# Fitting a helical minibinder to a DUF2312 protein

How can a binder grip a surface where oily side chains lie among charged ones? Covering nonpolar groups is generally favorable, but taking water away from a charge has a cost. The largely helical site on our target, the DUF2312 domain-containing protein from Sphingopyxis, poses this problem for a 94-residue minibinder. All structures and binding changes described here are computed predictions, not observations.

Target sequence: MTVEEEMKERALAEFDRLVEEKETETRLLLAAQGRSREEIDIYIAACLDNLAKQRADIGQLVSTEIKRAGVPLDYPAKATAHDFH

Starting binder: MLKKLLKKFAKKFKKLIKEYEEVAAEEAALAAEAKAGGGATPAAVRKRAEAIVERTLRLAFINVDLDWASGFYKFFKKKEKKKKKKKKKKKKKK

Structure prediction before any mutation:
């Protein structure tokens, strides 16, 4: 596993966590405005659908920014004497 | 209620764009510094990669916030229009 691959996995896992947090917050907000559960469910589903493309792009964004920062994309996540051959 | 949401959206949108620009400028400066410094130790590489992930998530969540705010506006504005149309139709059909 490379540093890039590890960071992509961490980024996607954290993205999913933050989206879940956003969903919970949004449900509470809409309920406080008097929206029905059915209306909230439809809106949340549409928002989650909308985010699928962004989630798919995160791996690319991480790779692009790592490359821009001058970090080798294939650098091993756990560097050992073997990895420096 | 919708008016209040639109105001909140506009404020948030402006703030998020500013944060996005600041983060992007900071990233460009760090990238230029890295090229000049050339530190390639395993610890330095990992530290830079971790910083990049943190910044990338901040940028991604600025975009998430923009999409959710835009979705709020589109969804509730569209539903509000639909509601008003139904009310008008009911009034005309006495």
């Amino acid at each position: 596993m490379t540093v890039e691959e590890e960071m992509k996995e961490r980024a996607l896992a954290e993205f999913d966590r933050l989206v879940e947090e956003k969903e919970t917050e949004t449900r509470l907000l809409l309920a406080a405005q008097g929206r029905s559960r059915e209306e909230i469910d439809i809106y949340i589903a549409a928002c989650l659908d909308n985010l699928a493309k962004q989630r798919a792009d995160i791996g690319q964004l991480v790779s692009t920014e790592i490359k821009r920062a001058g970090v080798p994309l294939d650098y091993p996540a756990k560097a050992t004497a073997h990895d420096f051959h | 209620m919708l008016k209040k949401l639109l105001k909140k959206f506009a404020k948030k949108f402006k703030k998020l764009i500013k944060e996005y620009e600041e983060v992007a400028a900071e990233e460009a400066a760090l990238a230029a510094e890295a090229k000049a410094g050339g530190g390639a130790t395993p610890a330095a590489v990992r530290k830079r990669a971790e910083a990049i992930v943190e910044r990338t998530l901040r940028l991604a969540f600025i975009n998430v916030d923009l999409d959710w705010a835009s979705g709020f506006y589109k969804f509730f504005k569209k539903k509000e229009k639909k509601k008003k149309k139904k009310k008008k139709k009911k009034k005309k059909k006495k």

Each variant makes substitutions in the running best, which at first is the starting binder.

## The first helix

If we change Leu16 to Ala, should we expect the binder to improve?

Result: Yes, improvement is expected, and this variant becomes the running best. The starting binder cannot be placed reliably on the target, whereas this one can. Its Ala16 makes no lasting contact with the target, so contacts do not explain the gain.

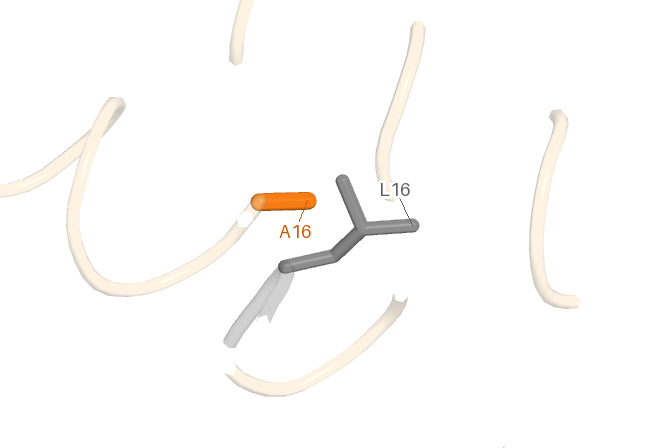
Leu16 to Ala, with the old side chain gray and the new one orange; target residues, blue in other close-ups, are too distant to draw. Throughout, dashed lines are the polar contacts of just the one model drawn; the description keeps to bonds found in a majority of the models.

## Along the second helix

Does changing Arg46 to Met sacrifice binding strength?

Result: No, predicted strength is preserved, and the running best stays. Arginine forms a salt bridge with target Glu6 and a hydrogen bond to the backbone of target Ala77, but sits near the target's positive Arg10. Methionine instead rests against target Val3. Lost attraction may be balanced by relieved repulsion and new packing.

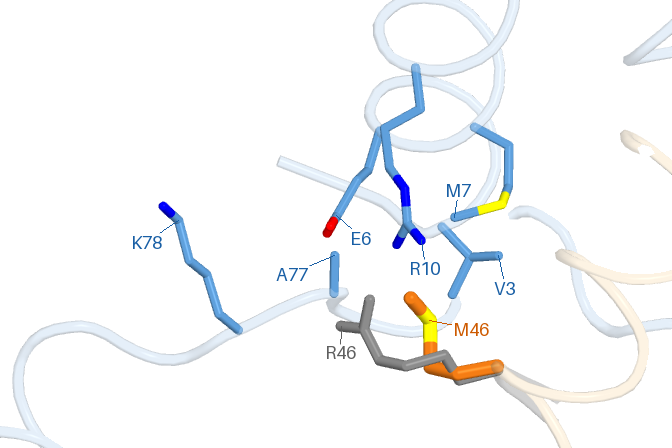
Arg46 to Met, with target Val3, Glu6, Arg10 and Ala77.

After Glu50 to Met, Thr56 to Leu and Val64 to Asn, how well does this binder bind?

Result: Far less well, by prediction, so the variant is dropped. Previously, Glu50 pairs with target Arg10, Thr56 meets target Leu61 and Val62, and Val64 touches target Leu51. Afterward, no reliable bound arrangement emerges. Placing a polar asparagine against leucine may be costly, but the three effects cannot be separated.

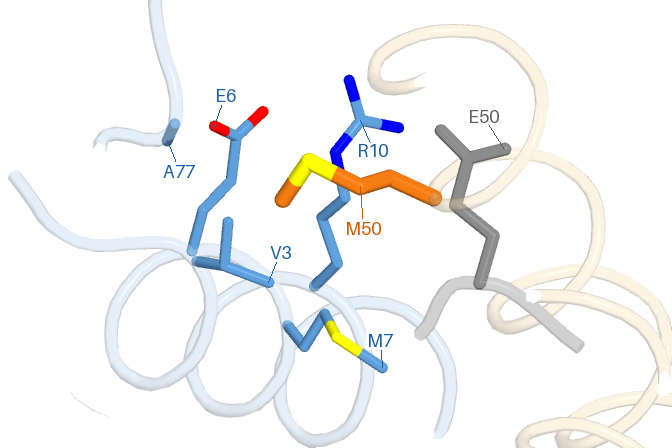
Glu50 to Met, with target Glu6, Met7 and Arg10.

Will Val45 to Arg and Trp68 to Phe let the binder engage the target more strongly?

Result: No, predicted binding is far weaker, and the pair is set aside. Val45 touches target Pro72, while Trp68 lies among target Lys22, Glu23, Thr26, Ile44, Cys47 and Leu51. With a new charge and a smaller ring, the binder's placement becomes uncertain, leaving no contacts to show why.

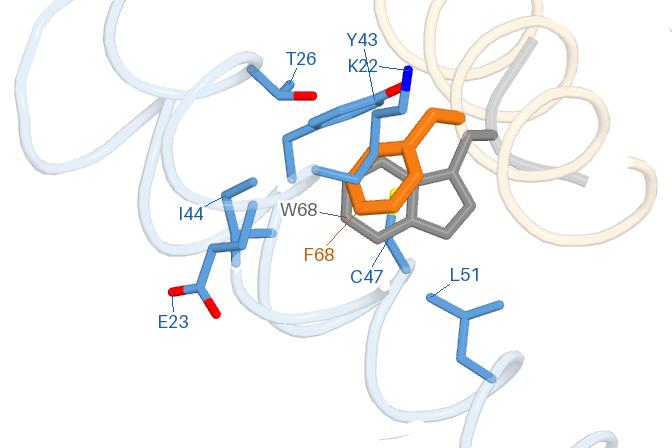
Trp68 to Phe, with target Lys22, Thr26, Ile44 and Cys47.

Does a variant with Arg46 to Glu, Ile52 to Arg and Trp68 to Tyr lose or gain affinity?

Result: It loses much of its predicted affinity and is discarded. It reverses a charge beside target Glu6, adds one where isoleucine meets target Glu65 and Ile66, and brings a hydroxyl to the ring at position 68. Any of these could contribute, as no dependable complex is found.

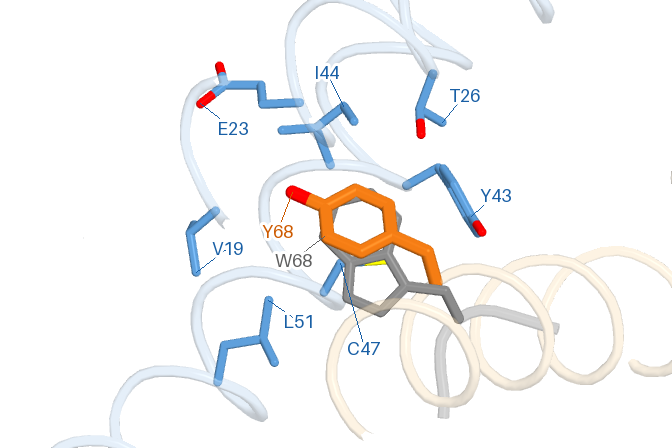
Trp68 to Tyr, with target Glu23, Thr26, Tyr43 and Ile44.

Does Ile52 to Thr give better affinity than the running best has?

Result: No, predicted affinity is poorer, so isoleucine stays. Threonine still reaches target Glu65 and Ile66, but it is smaller and more polar, and probably covers them less well. Farther away, binder Lys12 loses its salt bridge to target Glu25.

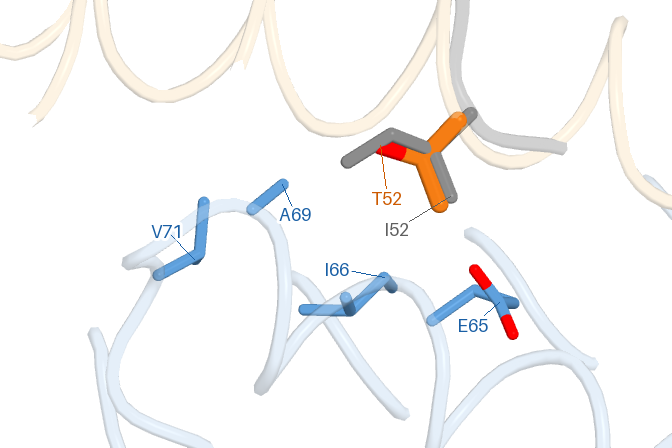
Ile52 to Thr, with target Glu65, Ile66, Ala69 and Val71.

## The edges of the interface

If we change Leu5 to Met, should we expect the binder to improve?

Result: No, expect no meaningful change, and leucine is retained. On the first helix, leucine touches target Gln33, and the longer methionine also reaches target Leu29. Trading one nonpolar side chain for another here seems to add little.

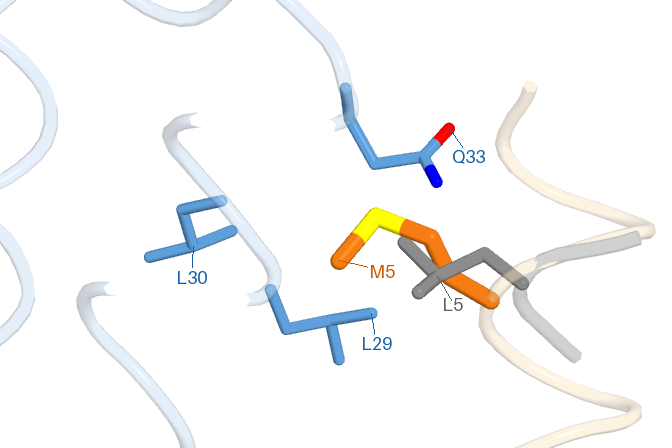
Leu5 to Met, with target Leu29, Leu30 and Gln33.

Does combining Arg46 to Met with Leu57 to Ile sacrifice binding strength?

Result: No, modelled strength holds, though neither substitution is adopted. Met46 trades arginine's polar interactions for packing against target Val3, Met7 and Ala77. Midway along the second helix, Ile57 keeps target Ala11 but exchanges target Glu14 and Phe15 for Ile58. The contacts apparently rearrange without net benefit.

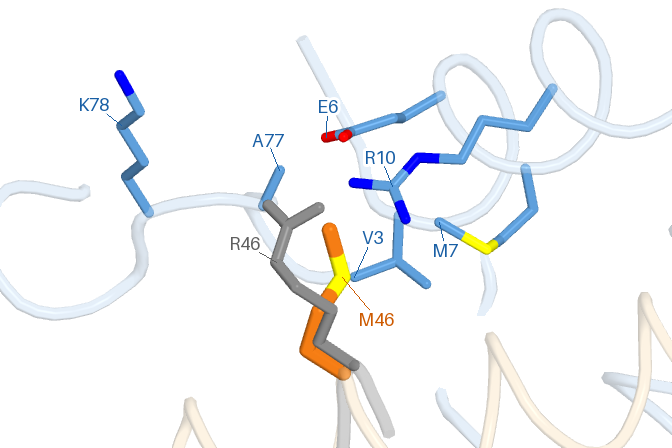
Arg46 to Met, with target Val3, Met7 and Ala77.

After Glu50 to Gln, how well does this binder bind?

Result: About as well as before, by prediction, so glutamate remains. Neutral glutamine gives up the salt bridge to target Arg10 but still lies against that residue and target Met7. This suggests the charge pair is dispensable.

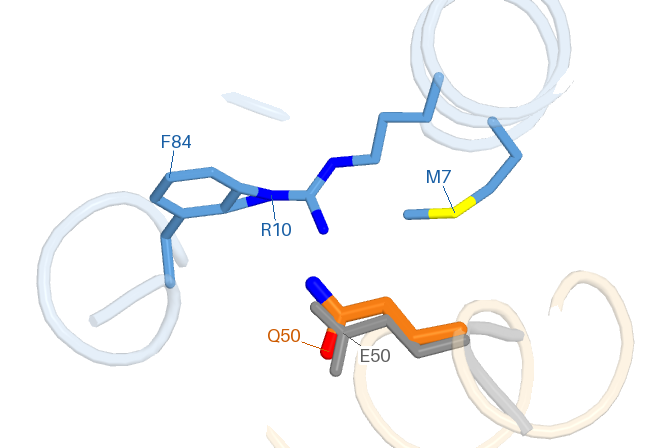
Glu50 to Gln, with target Met7, Arg10 and Phe84.

Will Phe76 to Asp let the binder engage the target more strongly?

Result: No, it is expected to bind about as strongly, and the running best is unchanged. Far along the second helix, phenylalanine leans on target Leu30 and Arg35. Aspartate instead forms a salt bridge with that arginine, which may repay the lost packing.

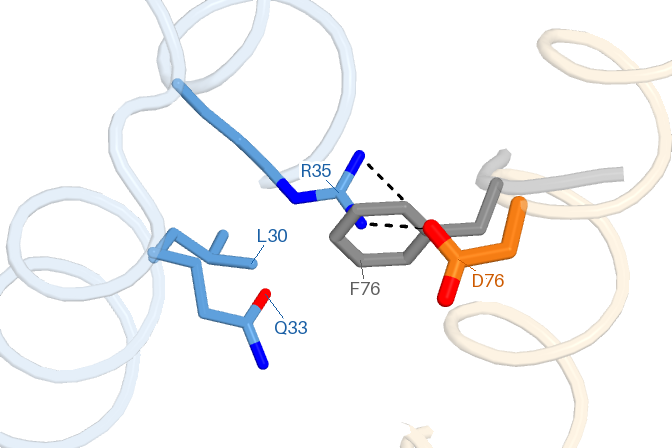
Phe76 to Asp, with target Leu30, Gln33 and Arg35.

## The central face and its neighbors

Does a variant with Lys12 to Leu and Ala60 to Ser lose or gain affinity?

Result: It loses predicted affinity and is not kept. Leucine removes the first helix's salt bridge to target Glu25 and finds no steady partner. Ser60 grazes target Gln54 and Ile58, as alanine does, and also target Leu61. The lost charge pair or a hydroxyl near oily groups could be responsible.

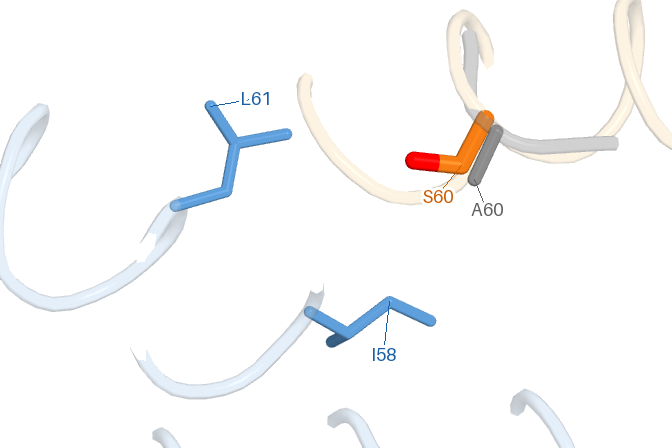
Ala60 to Ser, with target Ile58 and Leu61.

Does Thr56 to Ala give better affinity than the running best has?

Result: No, computed affinity is about equal, so the variant is passed over. Alanine still touches target Leu61 but no longer reaches target Val62. Threonine's hydroxyl and extra bulk apparently contribute little overall on this nonpolar patch.

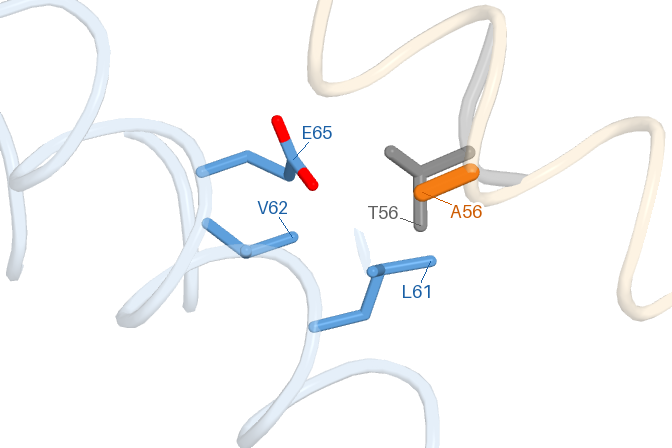
Thr56 to Ala, with target Leu61, Val62 and Glu65.

If we change Phe72 to Lys, should we expect the binder to improve?

Result: No, expect a decline, and phenylalanine stays. It lies against target Leu30 and Tyr43, with a backbone hydrogen bond to the tyrosine. Lysine keeps only the packing against the tyrosine. A flexible, charged chain is probably a poor replacement for a broad nonpolar ring here.

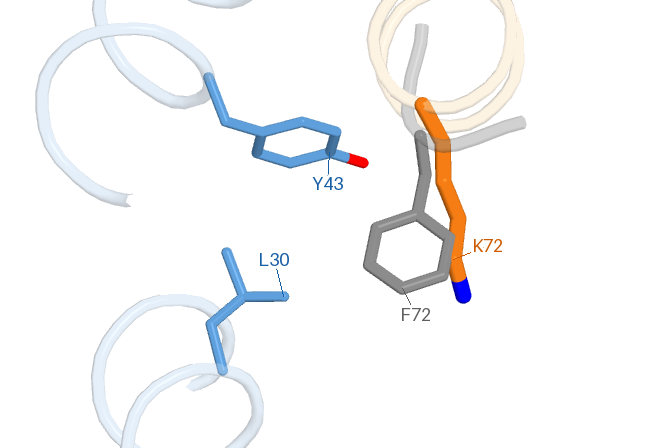
Phe72 to Lys, with target Leu30 and Tyr43.

Does combining Thr56 to Ile, Asp65 to Phe and Trp68 to Phe sacrifice binding strength?

Result: No, predicted strength improves, and all three enter the running best. Ile56 covers target Leu61 and Val62 and extends to target Glu65. Phe65 gives up a salt bridge and only brushes target Lys22. Phe68 keeps all of tryptophan's partners.

Better nonpolar coverage may help, but no substitution is isolated. Trp68 to Phe also appears in an earlier large loss, so that loss cannot mean the smaller ring never fits.

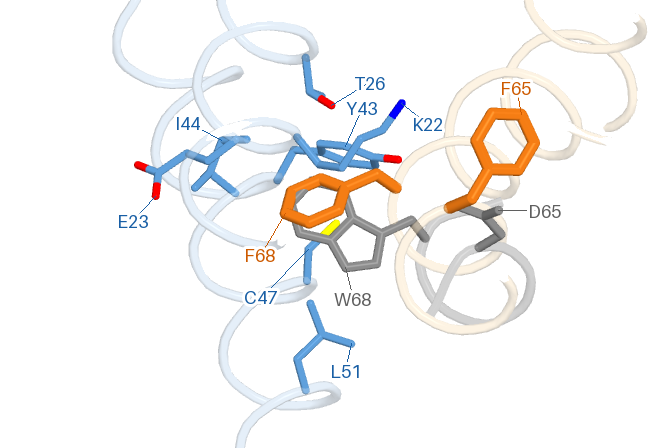
Trp68 to Phe and Asp65 to Phe, with target Lys22, Thr26, Tyr43 and Cys47.

After Val45 to Arg and Asp67 to Thr, how well does this binder bind?

Result: Better than before, by prediction, and both are carried forward. Arg45 keeps contact with target Val71 but leaves target Tyr75. Thr67 stays against target Cys47 and Leu51, exchanging a hydrogen bond to target Asn50 for a backbone one to target Tyr43.

Removing a charge beside nonpolar residues may help, though the credit belongs to the pair. Val45 to Arg is the other half of that earlier loss, a reminder that context matters.

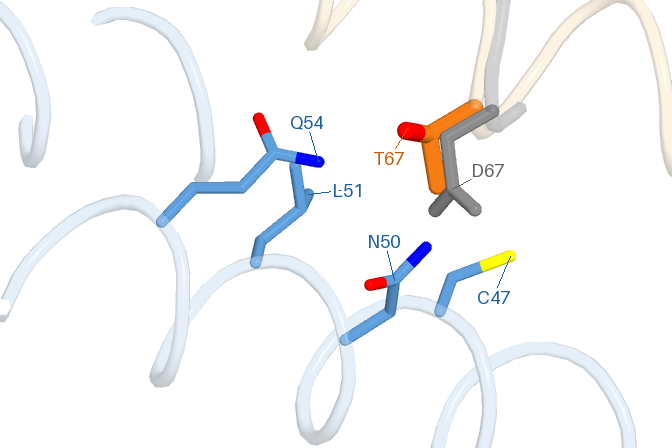
Asp67 to Thr, with target Cys47, Asn50, Leu51 and Gln54.

## Across both helices

Will Ala31 to Gly let the binder engage the target more strongly?

Result: No, weaker binding is predicted, so alanine is kept. Neither residue touches the target consistently, and direct contacts offer no explanation. Glycine's flexible backbone may destabilize the first helix.

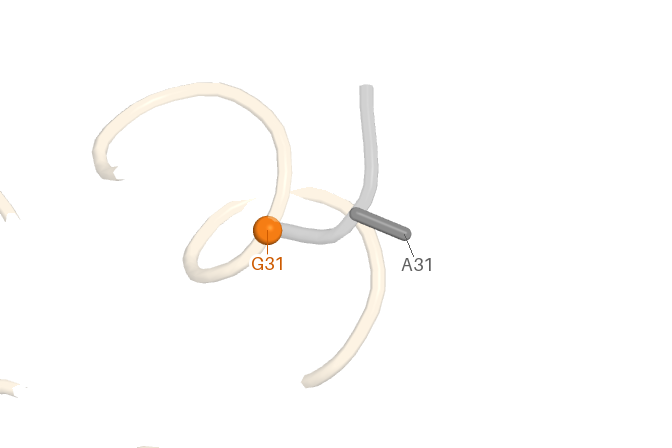
Ala31 to Gly, with no target residue near enough to draw.

Does the Arg48 to Met variant lose or gain affinity relative to the running best?

Result: It loses computed affinity, and arginine stays. Both side chains rest on target Val71, but only arginine donates a hydrogen bond to the backbone of target Ala69. That bond may anchor this end of the second helix, although binder Lys12 also loses its salt bridge to target Glu25.

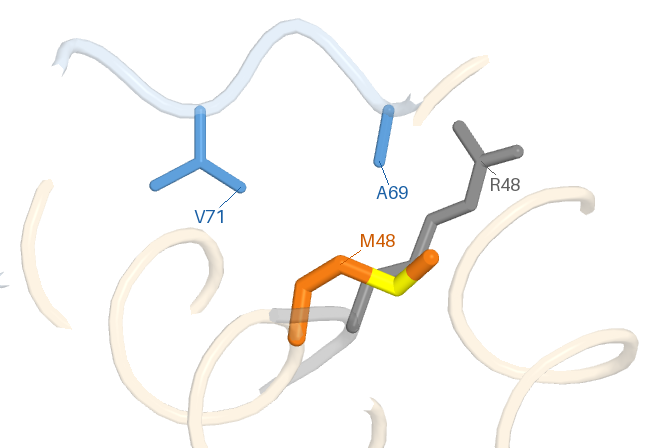
Arg48 to Met, with target Ala69 and Val71.

Does Val64 to Ile give better affinity than the running best has?

Result: Yes, predicted affinity is better, making this the running best. Both side chains sit among target Phe15, Leu18, Val19, Lys22 and Leu51. Isoleucine's extra carbon probably fills this mostly oily hollow more completely. Elsewhere, binder Glu50 regains a salt bridge to target Arg10.

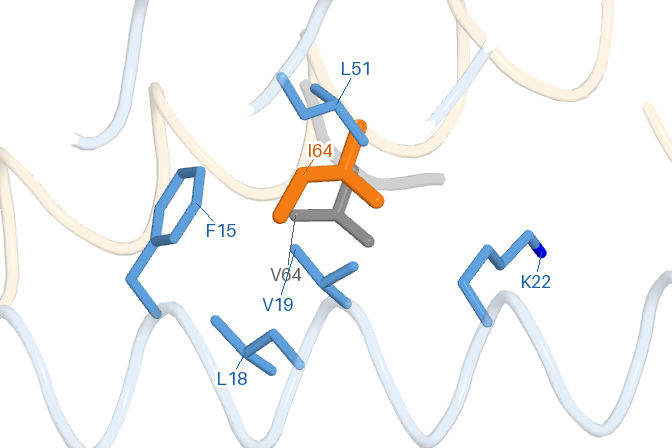
Val64 to Ile, with target Phe15, Leu18, Val19, Lys22 and Leu51.

If we introduce Arg46 to Lys, Ala49 to Met and Gly71 to Leu, should we expect the binder to improve?

Result: No, expect a decline, and none is kept. Lys46 lacks the salt bridge to target Glu6. Met49 leaves target Leu73 for Ile66 and Val71, and Leu71 spreads over target Tyr43, Ala46 and Cys47, where glycine only skims the tyrosine. Meanwhile, binder Thr67 loses target Cys47, and binder Phe68 loses target Ile44. The added bulk may disturb existing packing.

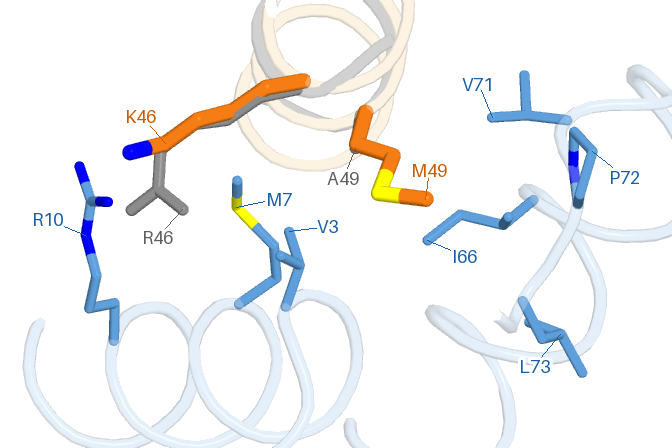
Ala49 to Met and Arg46 to Lys, with target Met7, Ile66, Val71 and Leu73.

## The whole interface

The best design combines Leu16 to Ala, Val45 to Arg, Thr56 to Ile, Val64 to Ile, Asp65 to Phe, Asp67 to Thr and Trp68 to Phe. It is predicted to bind far better than the start, with a confidently modelled interface.

Final binder: MLKKLLKKFAKKFKKAIKEYEEVAAEEAALAAEAKAGGGATPAARRKRAEAIVERILRLAFINIFLTFASGFYKFFKKKEKKKKKKKKKKKKKK

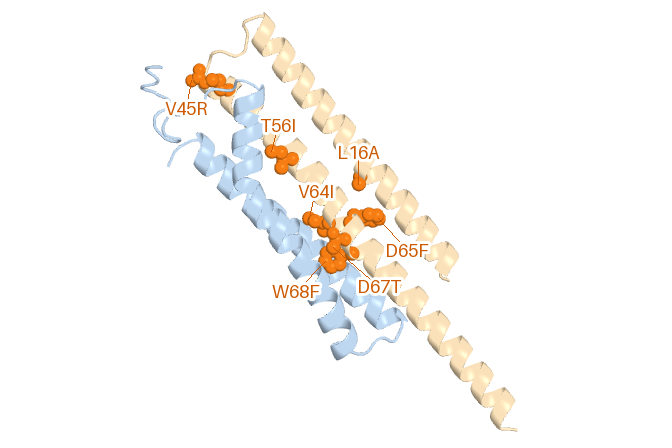
The final complex, with the target pale blue, the binder pale orange and the substituted side chains as orange spheres.

The predictions favor a long nonpolar stripe on the binder's second helix. Ile52 covers target Glu65 and Ile66, and Ile64 fits the hollow around target Phe15 and Leu51. Aromatic rings continue the stripe, with Phe68 against target Thr26 and Ile44, and Phe72 by target Leu30. Nonpolar Ile56 and uncharged Thr67 are favored too, though, like Phe68, they are tested only in combinations. Beside the stripe, Arg48 supplies a hydrogen bond to the target backbone, and the first helix does better with alanine at positions 16 and 31.

Binder positions 5, 46, 50 and 76 tolerate some change. The predictions argue against a small polar residue at 52, lysine at 72, methionine at 48 and glycine at 31. Less certainly, they also disfavor polar side chains at 60 and 64 and extra bulk at 49 and 71.